Nanobody edits against a TFIIEalpha/SarR/Rpc3 HTH domain-containing protein

The target is a TFIIEalpha/SarR/Rpc3 HTH domain-containing protein.

Target sequence: MKKLFVKALINVFGMDKEDAVAVARTVENVFDGKEEVEDMSIDKHVRSLFYELHRERLLKLRREEYKKKGKYIRKYYWSFNYEAIREEAYREHKEDEYRIYHRLPESAWLVHSYTT

Starting nanobody, numbered sequentially along the chain: QVQLQESGGGLVQPGGSLRLSCAASGFSIRLYVMSWVRQAPGEGREWVSYIIVANGDTYYADSVKGRFTIARDNVKNTLYLLMDSLKSDDTAVYYCARLPLVHLGLVNNLNAFVWGQGTQVTVSS

The predicted pose of the binder on its target:
Amino acid sequence: MKKLFVKALINVFGMDKEDAVAVARTVENVFDGKEEVEDMSIDKHVRSLFYELHRERLLKLRREEYKKKGKYIRKYYWSFNYEAIREEAYREHKEDEYRIYHRLPESAWLVHSYTT
Amino acid sequence: QVQLQESGGGLVQPGGSLRLSCAASGFSIRLYVMSWVRQAPGEGREWVSYIIVANGDTYYADSVKGRFTIARDNVKNTLYLLMDSLKSDDTAVYYCARLPLVHLGLVNNLNAFVWGQGTQVTVSS
């Protein structure tokens, strides 16, 4: 299980740690130690998860085209975006900023009328 | 800080319609299974509908099939229950719930759910 991927999931989606671990295990099981996995080999349920992770840059999608019997065949391959995962895992979260404000004296809270 | 807030309940005549909303904050619904659960007076909680948000697959209790539609808006981070052809038996408090992602047999651990406060739906002739 990749600890940085778990942390990236928590930071990006606001997940509880147990849920982020479950998602990470699901994704890892699909890869099964491989660096890439073909999109069409992935169960429909899991593919939707992959597209959501891709939308947030945590997975990459690579296109491959080749010609067979005069027809172009397109295949799509998934891989981890380790650079983006690292960036998101180490990103300082707004939640930390909220905790700082929460620890201010009560009078400072009332003066600012914060609604967060 | 994880919170679910329902709205849209009210009093409606039989055959009427309502749209319930559930605004989520503190987390993204996109990777979760989200659900509506109802509780009639003096009864246990009954599953109404759930959606696997990432792929859009929906499931309904037999008692509401064809009359209710669960939907989501990922941009607004909001879950909906569209209720048509309402009957007196639909009178209940309706709760929005987030199911945990740990173990696919998720229904058995209600303590792991995140629950909203509920919204009252009353169908009265």
């Amino acid at each position: 299980m990749k600890k940085l991927f778990v942390k990236a999931l928590i930071n990006v989606f606001g997940m509880d740690k147990e849920d982020a671990v479950a998602v990470a295990r699901t994704v890892e099981n699909v890869f099964d130690g491989k660096e890439e996995v073909e999109d069409m080999s992935i169960d429909k349920h899991v593919r939707s998860l992959f597209y959501e992770l891709h939308r947030e840059r945590l997975l990459k999608l690579r296109r491959e085209e080749y010609k067979k019997k005069g027809k172009y065949i397109r295949k799509y391959y998934w891989s981890f975006n380790y650079e983006a995962i690292r960036e998101e895992a180490y990103r300082e979260h707004k939640e930390d900023e909220y905790r700082i404000y929460h620890r201010l004296p009560e009078s400072a809270w009332l003066v600012h009328s914060y609604t967060t | 800080q994880v919170q679910l807030q329902e709205s849209g309940g009210g009093l409606v005549q039989p055959g009427g319609s309502l749209r319930l909303s559930c605004a989520a904050s503190g987390f993204s619904i996109r990777l979760y299974v989200m659900s509506w659960v109802r509780q009639a007076p003096g009864e246990g909680r009954e599953w109404v509908s759930y959606i696997i948000v990432a792929n859009g697959d929906t499931y309904y209790a037999d008692s509401v099939k064809g009359r209710f539609t669960i939907a989501r808006d990922n941009v607004k981070n909001t879950l909906y229950l569209l209720m048509d052809s309402l009957k007196s038996d639909d009178t209940a408090v309706y709760y929005c719930a987030r199911l945990p992602l740990v173990h696919l047999g998720l229904v058995n651990n209600l303590n792991a759910f995140v629950w909203g406060q509920g919204t009252q739906v009353t169908v009265s002739s």

All structures and effects described here come from computer prediction, and none is measured.

Step 1. Ala54Arg, in the binder's CDR2, is computed to be unfavorable. Alanine rests against target Ser48, while with arginine the binder cannot be placed reliably. A long, charged side chain probably fits poorly so close to the target helix. The starting design remains the reference.

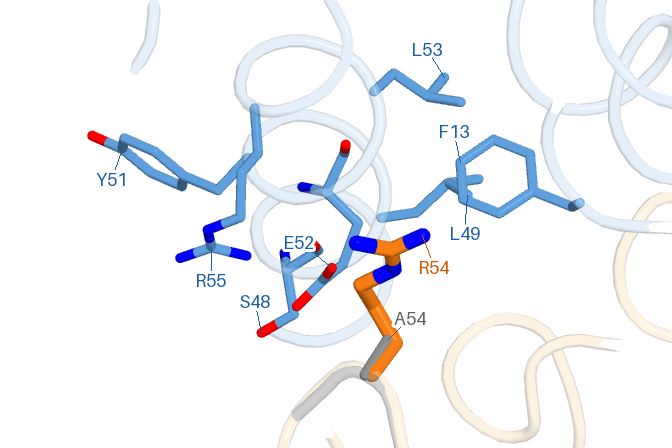
Ala54Arg near target Ser48, Leu49 and Glu52, with the old side chain gray, the new one orange and target residues blue. Here and below, any dashes link polar atoms that lie close in one sampled model; the text counts only contacts that most of the models share.

Step 2. Ala54Val gives a large predicted gain. Valine keeps the contact with target Ser48 and also reaches Leu49, and binder Tyr32 acquires a hydrogen bond to the backbone of target Asp16. A compact hydrophobic side chain seems to fill space that alanine leaves open. This variant becomes the reference.

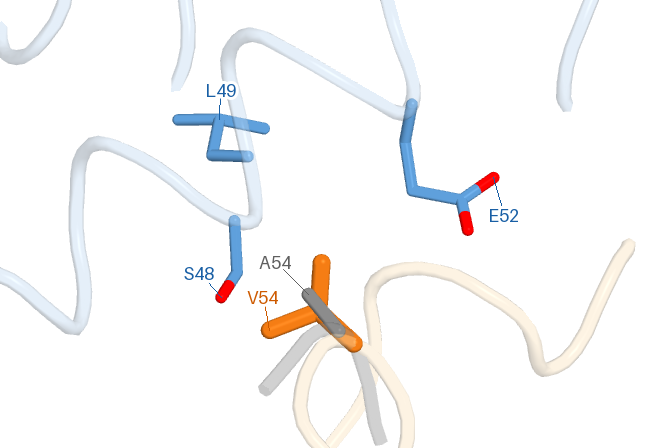
Ala54Val with target Ser48, Leu49 and Glu52.

Step 3. Tyr32Asp/Leu101Phe is a much poorer predicted binder and is dropped. In the reference, CDR1 Tyr32 lies against target Met15 and Asp19 and hydrogen-bonds to Asp19 and the Asp16 backbone. CDR3 Leu101 also meets Asp19, hydrogen-bonding through its own backbone. The variant yields no dependable complex. Aspartate may be repelled by this acidic patch, but the two edits cannot be separated.

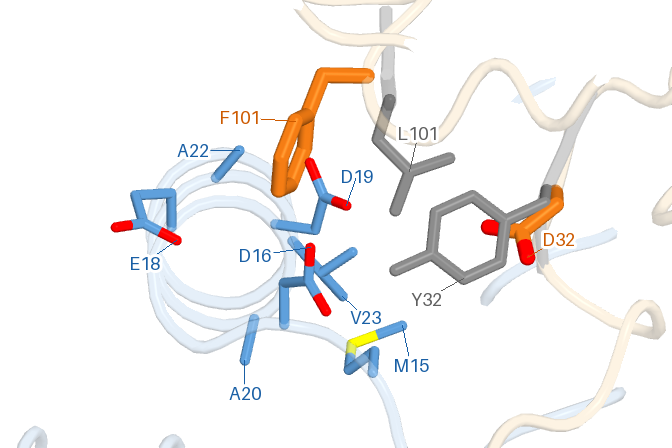
Tyr32Asp/Leu101Phe near target Met15, Asp16 and Asp19.

Step 4. Leu101Arg is predicted to be very harmful, so leucine stays. Its packing and backbone hydrogen bond with target Asp19 give way to an uncertain binding arrangement. Arginine might seem a natural partner for aspartate, but shape may matter more than charge at this position.

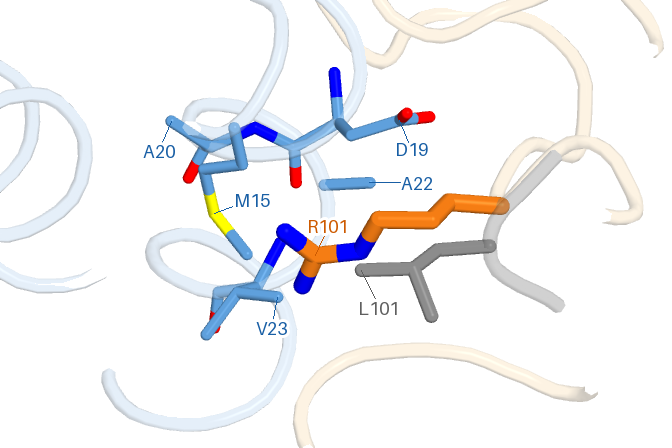
Leu101Arg beside target Asp19, Ala22 and Val23.

Step 5. Asn55His, in CDR2, is predicted to be neutral. The hydrogen bond to target His45 becomes a packing contact, the binder shifts, and its Arg30 settles against target Glu56. These changes appear to offset one another, and the reference keeps asparagine.

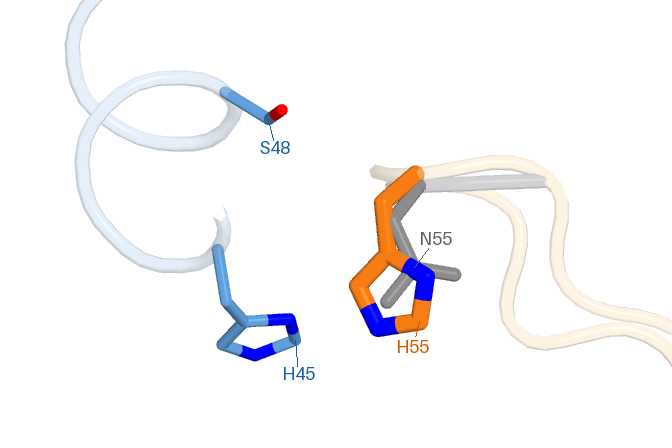
Asn55His with target His45 and Ser48.

Step 6. For Asp57Arg, also in CDR2, the predicted effect is strongly negative. Aspartate only grazes target His45 in the reference, although it pairs with target Lys44 in the starting design. The arginine variant has no well-defined placement, perhaps because it brings positive charge toward that lysine. Asp57 stays.

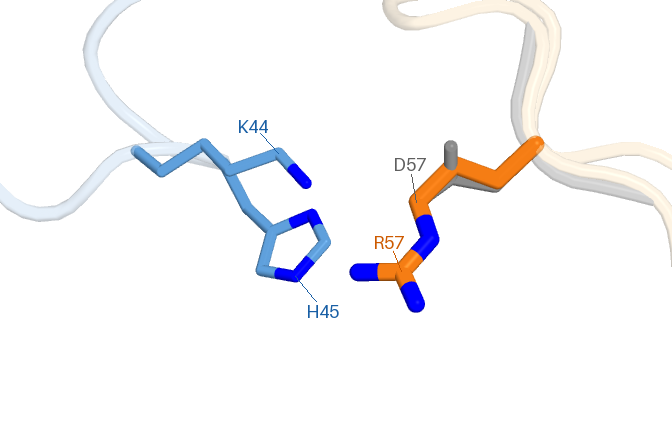
Asp57Arg near target Lys44 and His45.

Step 7. Arg30Trp, in CDR1, brings a large predicted loss and is discarded. Arginine leans on target Phe13 and forms a salt bridge with Glu56, despite the like charge of target Arg55 nearby. The variant's contacts cannot be assigned with confidence. Tryptophan cannot make that salt bridge, and its rigid ring may also fit badly.

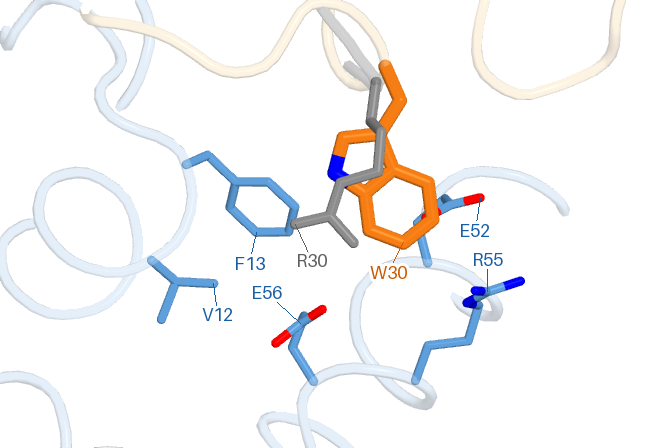
Arg30Trp among target Phe13, Glu52, Arg55 and Glu56.

Step 8. Tyr32Pro is computed to be highly unfavorable. Tyrosine's contacts with target Met15, Asp16 and Asp19 are again at stake, and no trustworthy complex emerges. Proline lacks both the aromatic ring and the hydroxyl, and it may distort CDR1. The reference is unchanged.

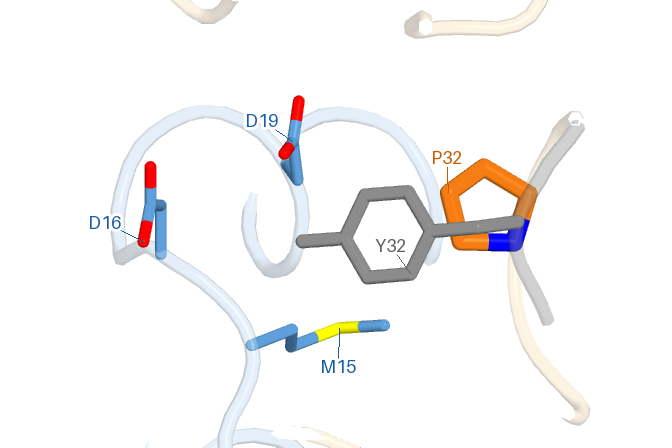
Tyr32Pro with target Met15, Asp16 and Asp19.

Step 9. Pro100Leu/Asn111Asp, both in CDR3, is a better predicted binder. Proline only brushes target Asp19, whereas leucine sits against Asp19 and Val23. Position 111 has no consistent contact before or after. Elsewhere, binder Ile52 meets target His45, binder Val102 meets target Ala22, and binder Asn55 hydrogen-bonds to target Ser48. In exchange, binder Phe27 leaves target Gly14, and binder Tyr32 lets go of target Met15 and the Asp16 backbone. Leucine's hydrophobic reach is a plausible cause, though this step does not isolate it. Both edits enter the reference.

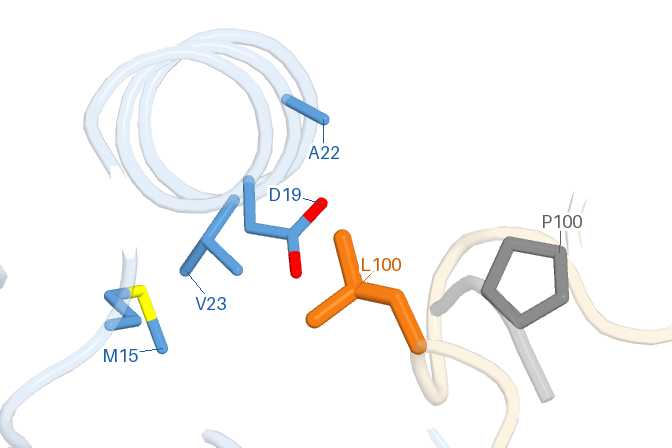
Pro100Leu beside target Asp19, Ala22 and Val23.

Step 10. Arg30Lys/Asp57Met is predicted to be harmless, with no gain, and is not adopted. Lysine preserves the salt bridges to target Glu52 and Glu56, but loses Phe13 and sits near the positive Arg55. Methionine replaces a salt bridge to target Lys44 with packing, and binder Leu104 reaches target His45. Retaining positive charge at position 30 may be why that edit is tolerated.

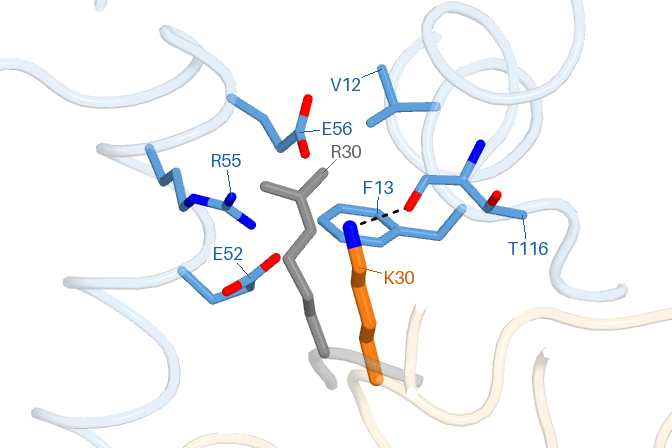
Arg30Lys with target Phe13, Glu52, Arg55 and Glu56.

Step 11. Phe113Met, in CDR3, leaves predicted binding about the same. The binder shifts, but neither side chain makes a lasting contact with the target, which may explain the indifference. Phe113 is retained.

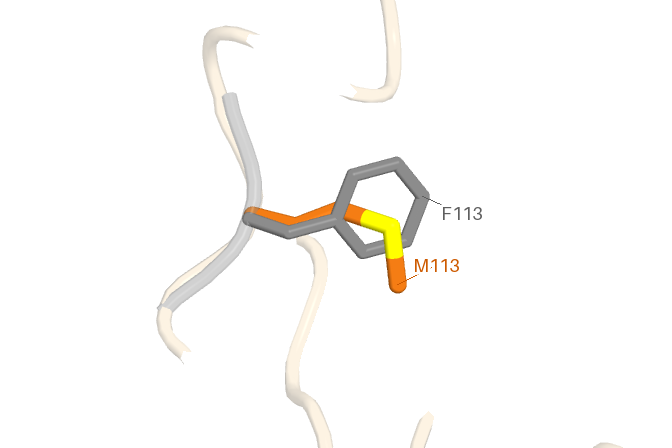
Phe113Met, with no target residue close enough to draw.

Step 12. Ser28Val, in CDR1, is predicted to be harmful. Valine still touches target Phe13, but the backbone-to-backbone hydrogen bond with that residue disappears. Branching close to the main chain may nudge the loop out of bonding geometry. Serine stays.

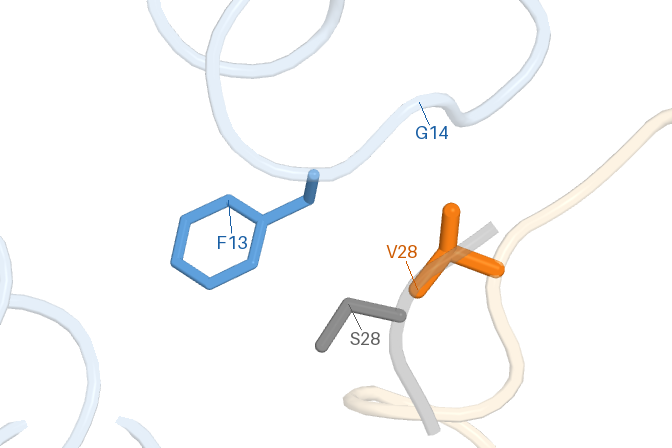
Ser28Val next to target Phe13 and Gly14.

Step 13. Ser28Phe/Leu100His produces a large predicted loss and is set aside. Ser28 holds the backbone of target Phe13 and Leu100 covers target Asp19 and Val23, while the variant's position is uncertain. Bulk at position 28, a polar ring at position 100, or both could be responsible.

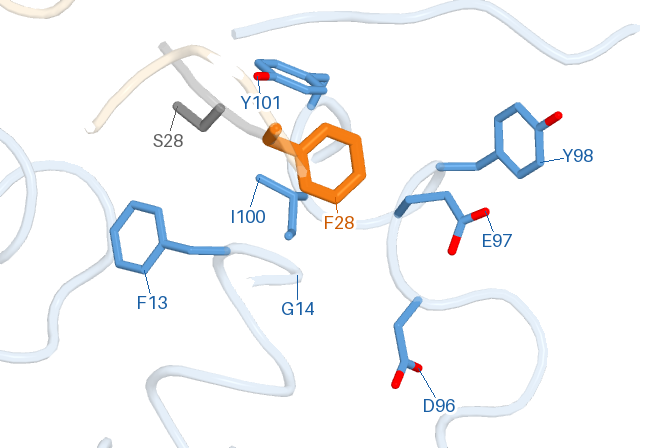
Ser28Phe with target Phe13, Gly14 and Tyr98.

Step 14. Leu100Phe is computed to be strongly unfavorable, and the reference stands. Leucine's fit against target Asp19 and Val23 gives way to an unreliable complex. Both side chains are hydrophobic, so the site seems to select for shape too, perhaps leaving no room for a flat ring.

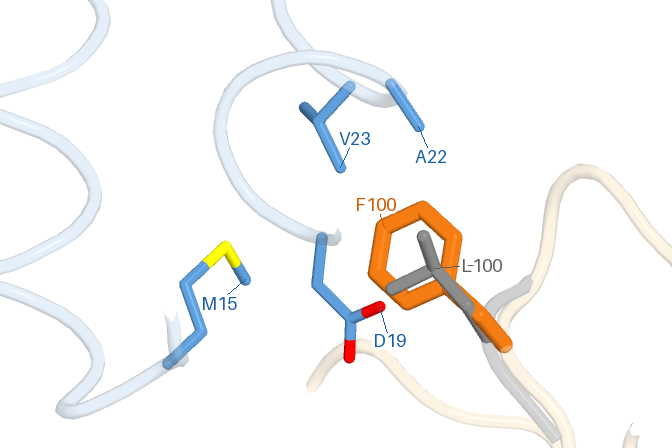
Leu100Phe near target Met15, Asp19 and Val23.

Step 15. The predicted effect of Val107Ile, in CDR3, is positive. Neither residue engages the target consistently, so direct contacts do not explain it. Binder Leu104 does gain contact with target His45, hinting at an effect on loop shape, although the same contact appears without net benefit in step 10. Ile107 joins the reference.

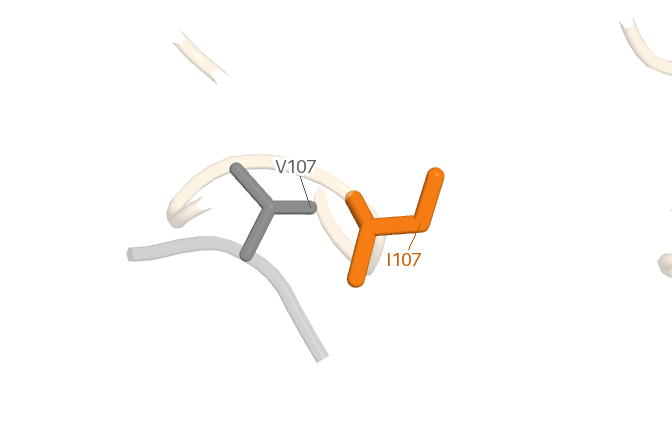
Val107Ile, with no target residue near enough to show.

Step 16. Val54Ile/Leu106Glu is a poorer predicted binder and is not carried forward. Isoleucine adds target Leu49 to valine's current contacts with Ser48 and Glu52, and the binder shifts. CDR3 position 106 has no stable contact in either form. The cost could come from crowding at position 54 or from the new charge in CDR3.

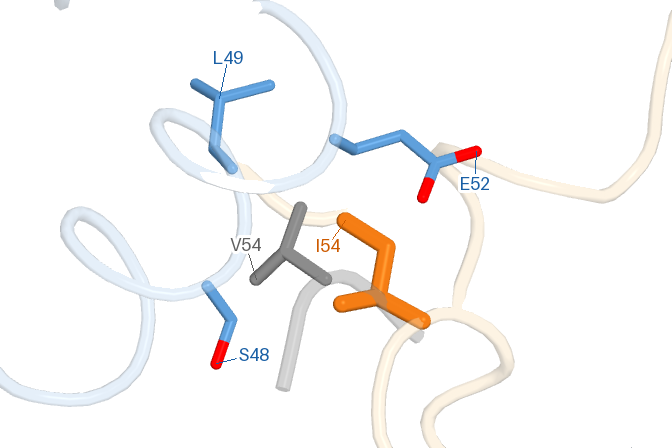
Val54Ile against target Ser48, Leu49 and Glu52.

Step 17. Leu100Pro is predicted to be very harmful. Restoring proline removes the contact with target Val23, leaves only a glancing one with Asp19, and changes how the binder sits. Because binder Asp111 remains, this reversal isolates the value of Leu100 in the present reference, which keeps it.

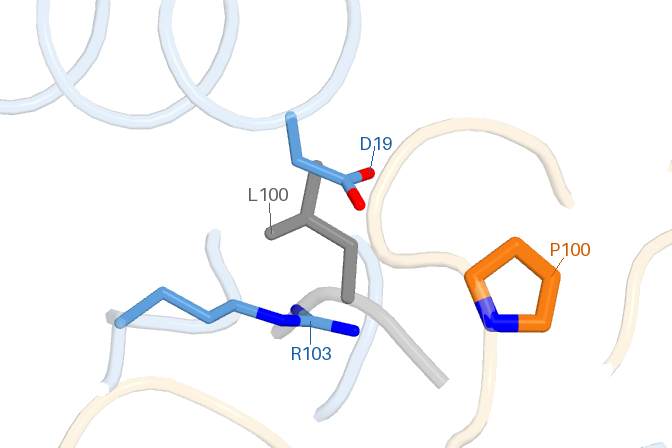
Leu100Pro with target Asp19 and Arg103.

Step 18. Leu31Met/Leu100Arg is a far poorer predicted binder and is dropped. In CDR1, methionine keeps target Phe13, Met15 and Leu49 but trades Glu52 for Val23. Arg100 exchanges leucine's packing for salt bridges with target Asp16, Glu18 and Asp19. The binder shifts, recovering earlier contacts through its Phe27, Tyr32 and Val54. However, its Arg30 and Ile52 stop packing against target Glu52 and His45, respectively, and its Asp57 loses the salt bridge to target Lys44. The new charge pairs apparently fail to compensate, though neither edit can be blamed alone.

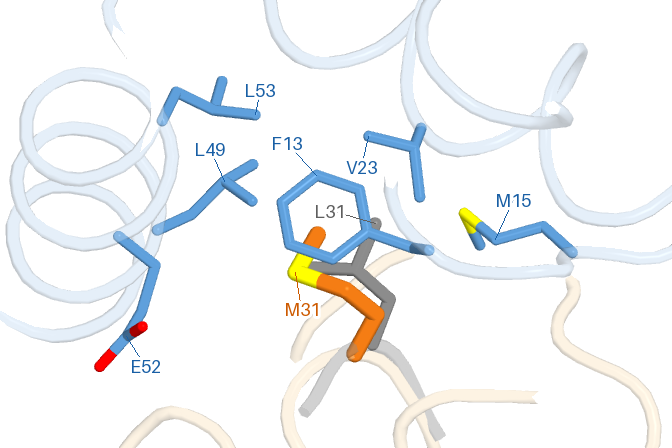
Leu31Met among target Phe13, Met15, Val23 and Leu49.

The best design is the reference from step 15, Ala54Val/Pro100Leu/Val107Ile/Asn111Asp. It is a far better predicted binder than the start, with a confidently modelled interface.

Final sequence: QVQLQESGGGLVQPGGSLRLSCAASGFSIRLYVMSWVRQAPGEGREWVSYIIVVNGDTYYADSVKGRFTIARDNVKNTLYLLMDSLKSDDTAVYYCARLLLVHLGLINNLDAFVWGQGTQVTVSS

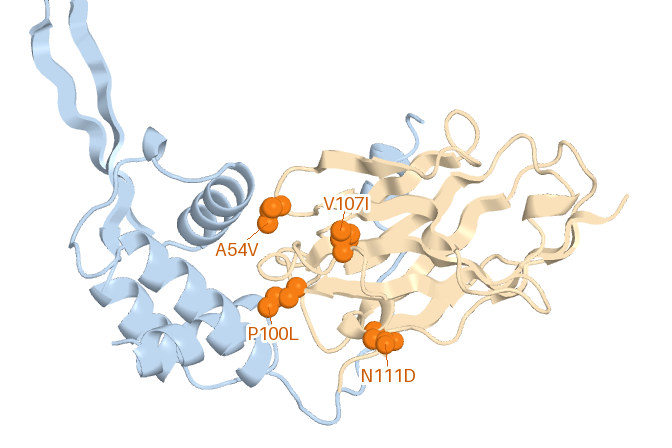
The whole final complex, with the target pale blue, the binder pale orange and side chains that differ from the start as orange spheres.

The predictions favor moderately sized aliphatic side chains against this target's helices. Binder Val54 suits the surface around target Ser48, and binder Leu100 suits Asp19 and Val23. Binder Leu31 covers the target's hydrophobic Phe13, Met15 and Leu49, binder Val102 lies along Ala22, Val23 and Thr26, and binder Ile52 and Leu104 meet His45. The binder's Ile107 appears to help indirectly.

Around this packing, the favored designs match the target's polar groups. Binder position 30 carries a positive charge toward target Glu52 and Glu56, and binder Ser28 keeps a backbone hydrogen bond to target Phe13. Binder Tyr32 and Arg98 engage the target's acidic patch at Asp16 and Asp19. Binder positions 55 and 57 seem more tolerant, accepting histidine and, alongside Lys30, methionine, respectively.

The predictions disfavor arginine at binder positions 54, 57 and 101, tryptophan at 30, valine at 28, proline at 32 or 100, and phenylalanine at 100. Added bulk or extra salt bridges appear to be poor substitutes for a close fit.